# Side-chain swaps in a minibinder against a ribosomal-protein-S18p-alanine acetyltransferase-related protein

The target was a ribosomal-protein-S18p-alanine acetyltransferase-related protein from Bacteria candidate phyla.

Target sequence: MAEADQTLIIERLPEPPTWSDLEAFAALDREAFAADGLTAANLRLLALTGRLYVARLEGQVTGQAVVLGRLDGPGAFLLGLAVGQAWRGRQMGRRLLQFILADLARAGVPFLELTVDPANLPAVSLYEKEGFVRERLVPDLLGPGKARLIMRRSLS

Starting binder sequence: ESEEEKIRRYLKIFFRYLLESINSGNGAILGSPRGALKDFFSIIPFFKSEEELKKYLEEMRKKQ

Every structure and outcome described here was computed, and none was measured.

Candidate 1. With Arg8→Gln and Arg16→Tyr in the binder's first helix, predicted binding was unaffected. Gln8 gave up a salt bridge to target Glu15 but kept the hydrogen bond to Leu48's backbone and the packing against Leu48 and Thr49. Tyr16 only grazed target Leu71, where arginine had made no steady contact. The salt bridge therefore looked dispensable, and the starting design remained the parent.

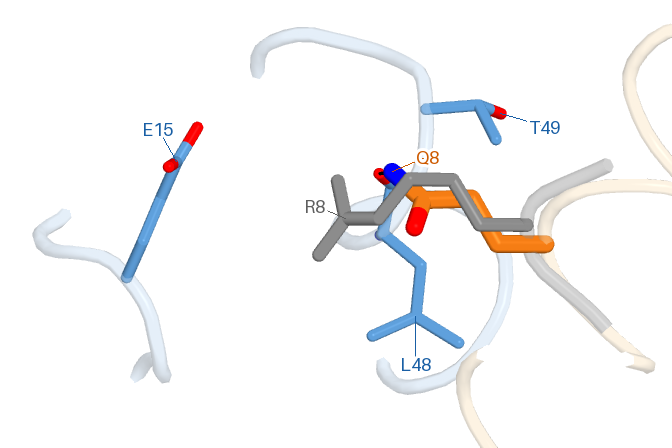
Arg8→Gln beside target Glu15, Leu48 and Thr49, with the old side chain gray, the new one orange and the target's residues blue. Throughout, dashed lines are the polar contacts of just the one model drawn; the text counts only contacts that most of the models share.

Candidate 2. Arg34→Leu, in the second helix, was a predicted setback. Arg34 had formed a salt bridge with target Asp29, hydrogen-bonded to Leu79's backbone and lain against Phe33, Asp36 and Leu79. The leucine variant could not be placed reliably, so its contacts were unknown. Leucine's shorter, uncharged side chain can supply neither polar interaction, a likely reason for the decline. The swap was dropped.

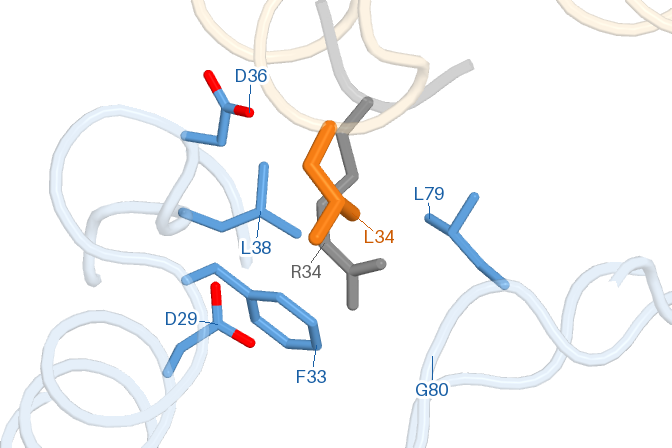
Arg34→Leu with target Asp29, Phe33, Asp36 and Leu79.

Candidate 3. When it came to Asn23→Asp, late in the first helix, modelled binding stayed where it was. Asp23 kept the backbone hydrogen bond to target Arg136 and added a salt bridge with it, but also put a negative charge near target Glu113. Attraction and repulsion may have cancelled. The parent stood.

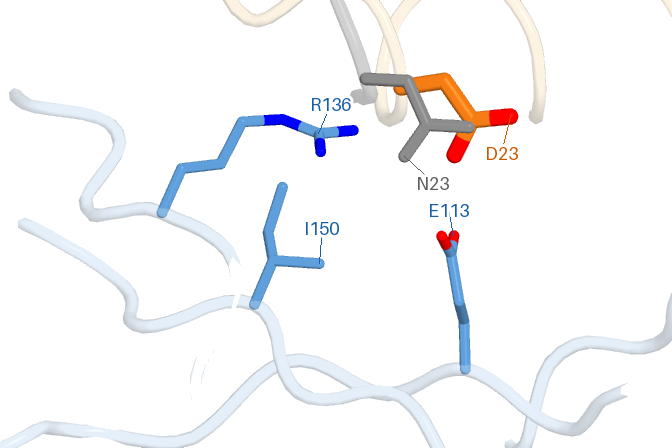
Asn23→Asp with target Glu113, Arg136 and Ile150.

Candidate 4. The expected effect of Asn23→Arg on affinity was beneficial. Arg23 preserved the backbone hydrogen bond to target Arg136 and formed a salt bridge with Glu113, although binder Arg34 lost its hydrogen bond to target Leu79. With both charges now tried here, pairing with Glu113 appeared the more useful option. This became the parent.

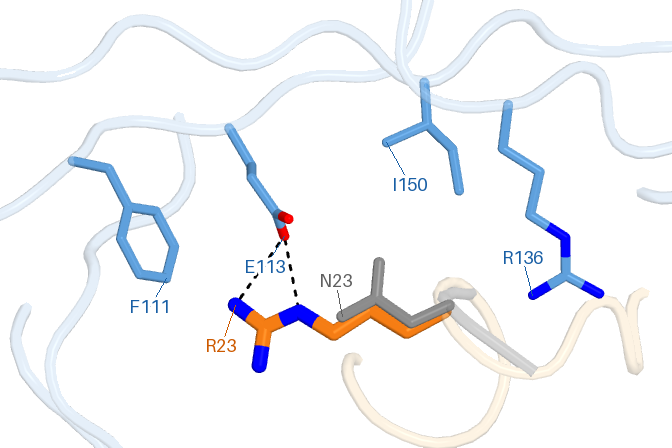
Asn23→Arg with target Phe111, Glu113, Arg136 and Ile150.

Candidate 5. With Arg34→Tyr and Phe41→Thr, predicted binding deteriorated sharply relative to the parent. No trustworthy arrangement of the complex emerged. The swaps removed both the charge that paired with target Asp29 and the ring that rested on target Asn42, Leu45 and Leu46. The second helix may have lost two anchors at once, but their shares could not be separated. Neither swap was kept.

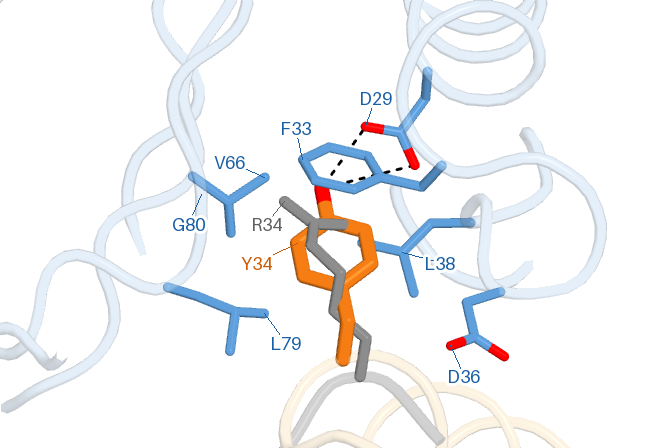
Arg34→Tyr with target Asp29, Phe33, Asp36 and Leu79.

Candidate 6. On the matter of Phe15→Gln, in the middle of the first helix, computed binding improved. The ring had touched target Leu46, Leu68 and Leu71. Glutamine retained Leu71 and hydrogen-bonded to target Thr49, while binder Leu11 picked up Leu46. Even among leucines, a slimmer side chain with a polar partner could apparently outdo an aromatic one. Gln15 was carried forward.

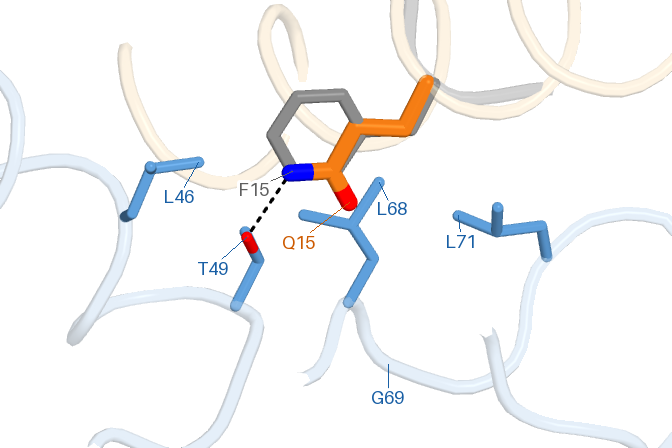
Phe15→Gln with target Leu46, Thr49, Leu68 and Leu71.

Candidate 7. Leu11→Ile, one helical turn earlier, was likely an improvement. The side chain stayed against target Thr49 but moved from Leu46 to Leu45, which binder Ile7 ceased to touch. Isoleucine branches closer to the backbone and may have fitted this target helix better, though the exchange of contacts did not clearly explain the gain. It joined the parent.

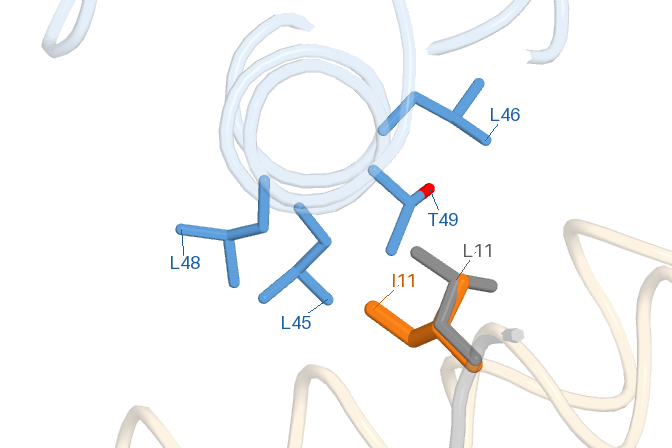
Leu11→Ile with target Leu45, Leu46, Leu48 and Thr49.

Candidate 8. As for Gly27→Arg, in the loop between the binder's first two helices, predicted binding held steady. Glycine had brushed target Leu141, and arginine merely brushed Asp140 without forming a salt bridge. Elsewhere, binder Glu4 no longer sat near the like charge of target Glu15, to no evident benefit. Gly27 stayed.

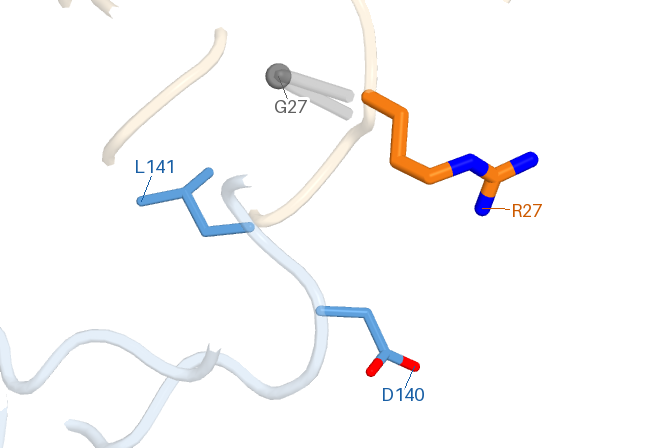
Gly27→Arg with target Asp140 and Leu141.

Candidate 9. The modelled effect of Ile22→Val on affinity was strongly detrimental. Both residues, late in the first helix, touched target Phe77, and binder Arg23 even shed an unfavorable approach to target Arg152. The contacts thus did not explain the drop. Valine is one carbon smaller and perhaps filled the space beside Phe77 less snugly. Ile22 was retained.

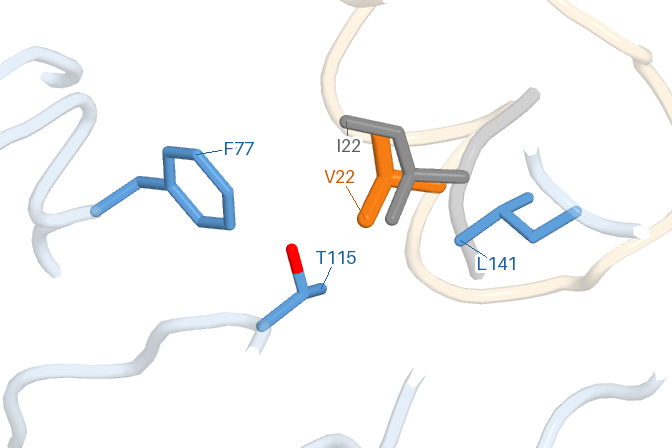
Ile22→Val with target Phe77, Thr115 and Leu141.

Candidate 10. With Ser32→Asn in the loop and Phe41→Ile in the second helix, computed binding fell far below the parent's. Asn32 still hydrogen-bonded to target Asp36, and Ile41 still met Asn42, Leu45 and Leu46. Elsewhere, binder Glu20 approached the like charge of target Asp72, binder Glu4 lost a salt bridge to target Arg44, and binder Arg34 lost its hydrogen bond to target Leu79. Removing the broad ring may have unsettled the fit, but neither swap was tested alone. Both were discarded.

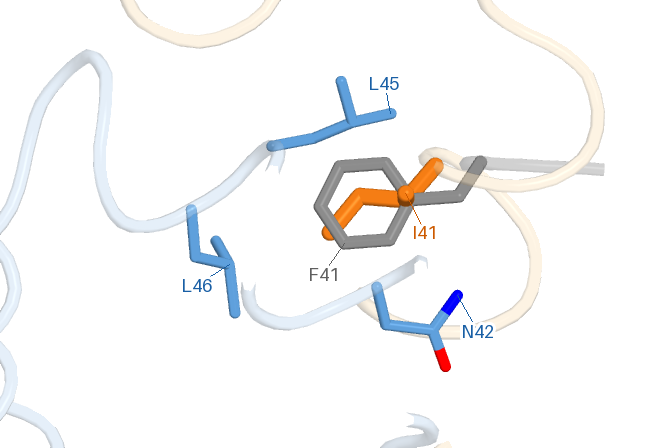
Phe41→Ile with target Asn42, Leu45 and Leu46.

Candidate 11. On the matter of Lys12→Leu and Arg16→Asp, both in the first helix, predicted binding improved. Leu12 kept lysine's contact with target Thr49 and added Arg70 and Leu71. Arg16 had rested against target Asp72, whereas Asp16 formed a salt bridge with Arg70, lay against Leu71 and hydrogen-bonded to the backbones of Leu71 and Asp72. Binder Gln15 also gained a hydrogen bond to target Gly69's backbone. This fuller grip on the target loop probably outweighed two new like-charge approaches, binder Asp16 to target Asp72 and binder Arg23 to target Arg70. The swaps shared the credit and entered the parent together.

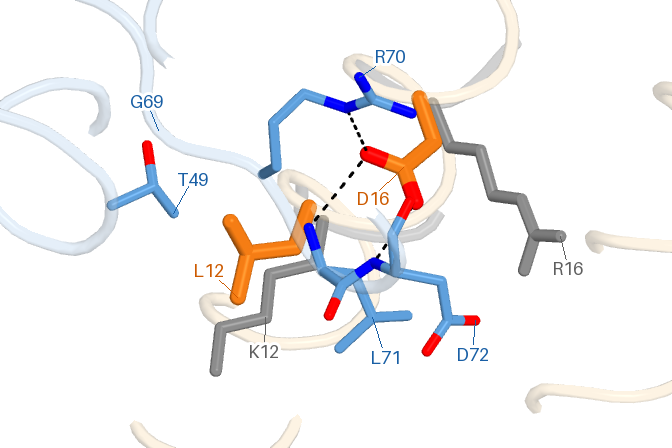
Arg16→Asp and Lys12→Leu with target Thr49, Gly69, Arg70, Leu71 and Asp72.

Candidate 12. Ser24→Glu, at the end of the first helix, was likely a wash. Serine had no steady partner, and glutamate only skimmed target Arg136. A nearby opposite charge evidently offered little without a salt bridge. The parent was unchanged.

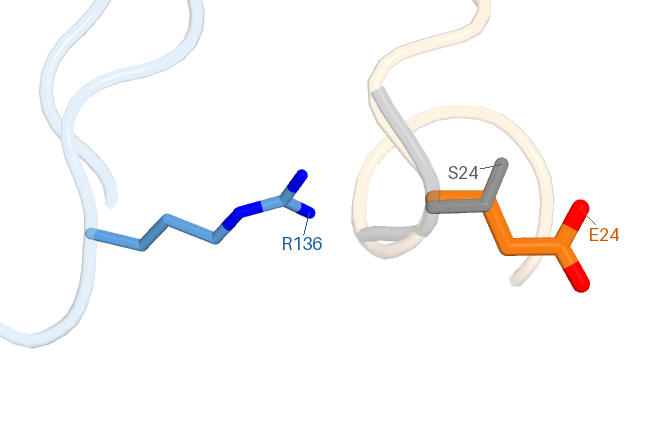
Ser24→Glu with target Arg136.

Candidate 13. When it came to Asp16→Ser and Arg34→Tyr, modelled binding got much worse. Ser16 merely touched target Asp72, surrendering the Arg70 salt bridge and the hydrogen bonds to that loop. Tyr34 lay against target Phe33, Asp36, Leu38, Leu79 and Gly80 but lacked the Asp29 salt bridge and the Leu79 hydrogen bond. Binder Ser32 and Ile22 also lost target Asp36 and Ile150, respectively. Broader packing seemingly could not offset the polar losses, though neither swap could be singled out. The parent stood.

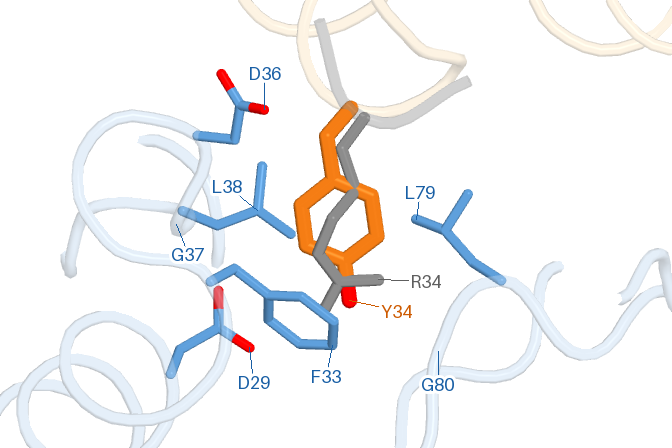
Arg34→Tyr with target Asp29, Phe33, Asp36, Leu38, Leu79 and Gly80.

Candidate 14. From Ala28→Pro, no effect on affinity was expected. Neither residue held a steady target contact from this loop position, and proline's more rigid backbone brought no apparent advantage. Ala28 stayed.

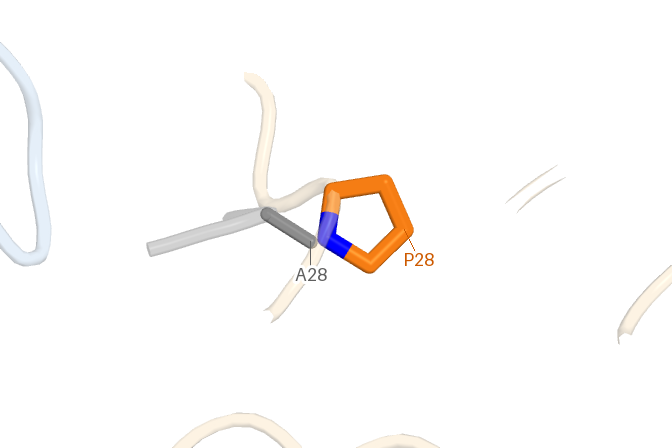
Ala28→Pro, with no target residue near enough to draw.

Candidate 15. With Glu20→Asp in the first helix and Gly27→Arg in the loop, predicted binding persisted unchanged. The shorter acid kept the salt bridge to target Arg70, suggesting some tolerance for length. Arg27 leaned on target Leu141, which glycine had only grazed, again without evident gain. Neither swap was adopted.

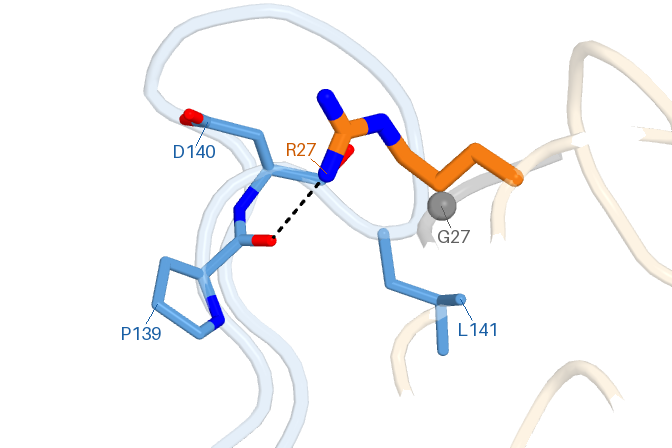
Gly27→Arg with target Pro139, Asp140 and Leu141.

Candidate 16. On the matter of Tyr10→Phe, computed binding was unaffected. Neither ring made steady contact with the target from this first-helix position, so the hydroxyl probably mattered little. Binder Leu12 slipped off target Arg70, and binder Ile22 off target Ile150, at no apparent cost. Tyr10 remained.

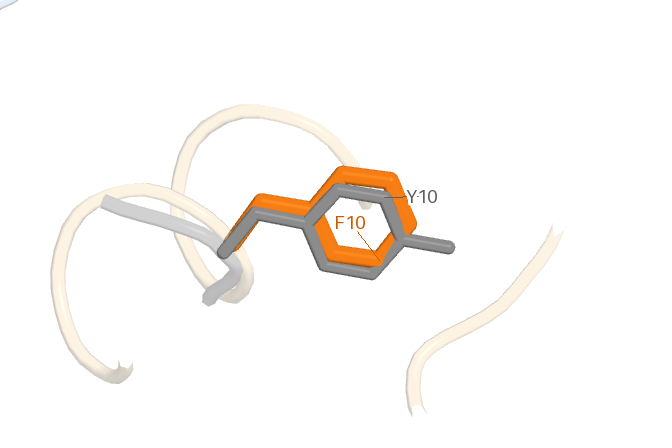
Tyr10→Phe, with no target residue near enough to draw.

Candidate 17. Asn26→Lys, in the loop, was a predicted wash. Asparagine's faint contact with target Leu141 disappeared, and lysine found no steady partner. Binder Ile22 again lost target Ile150, suggesting that this contact was marginal. The swap was not kept.

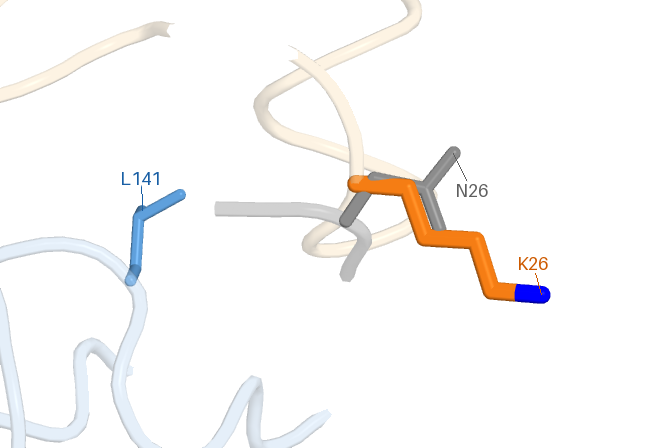
Asn26→Lys with target Leu141.

The best design overall was candidate 11, carrying Leu11→Ile, Lys12→Leu, Phe15→Gln, Arg16→Asp and Asn23→Arg. Its predicted binding was far better than the starting design's, and its interface was modelled with confidence.

Final binder sequence: ESEEEKIRRYILIFQDYLLESIRSGNGAILGSPRGALKDFFSIIPFFKSEEELKKYLEEMRKKQ

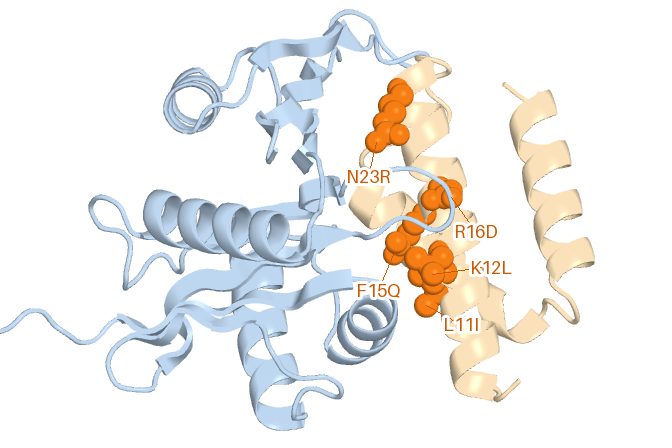
The whole final complex, with the target pale blue, the binder pale orange and the side chains that differ from the start as orange spheres.

Along the binder's first helix, the predictions favored isoleucine at 11 against target Leu45 and Thr49, and glutamine at 15 for hydrogen bonds to target Thr49 and Gly69. They favored leucine at 12 together with aspartate at 16 to hold the target's Arg70–Asp72 loop, where either acid at binder position 20 could pair with Arg70. Farther along, they preferred isoleucine at 22 against target Phe77 and arginine at 23 opposite target Glu113.

In the second helix, they favored keeping Arg34 for target Asp29 and Leu79, and probably Phe41 against target Leu45 and Leu46, although Phe41 was only ever replaced alongside another swap. The changes to avoid were shrinking Ile22 to valine and replacing Arg34 with an uncharged residue. Swaps at peripheral binder positions 10, 24 and 26–28 offered no predicted gain.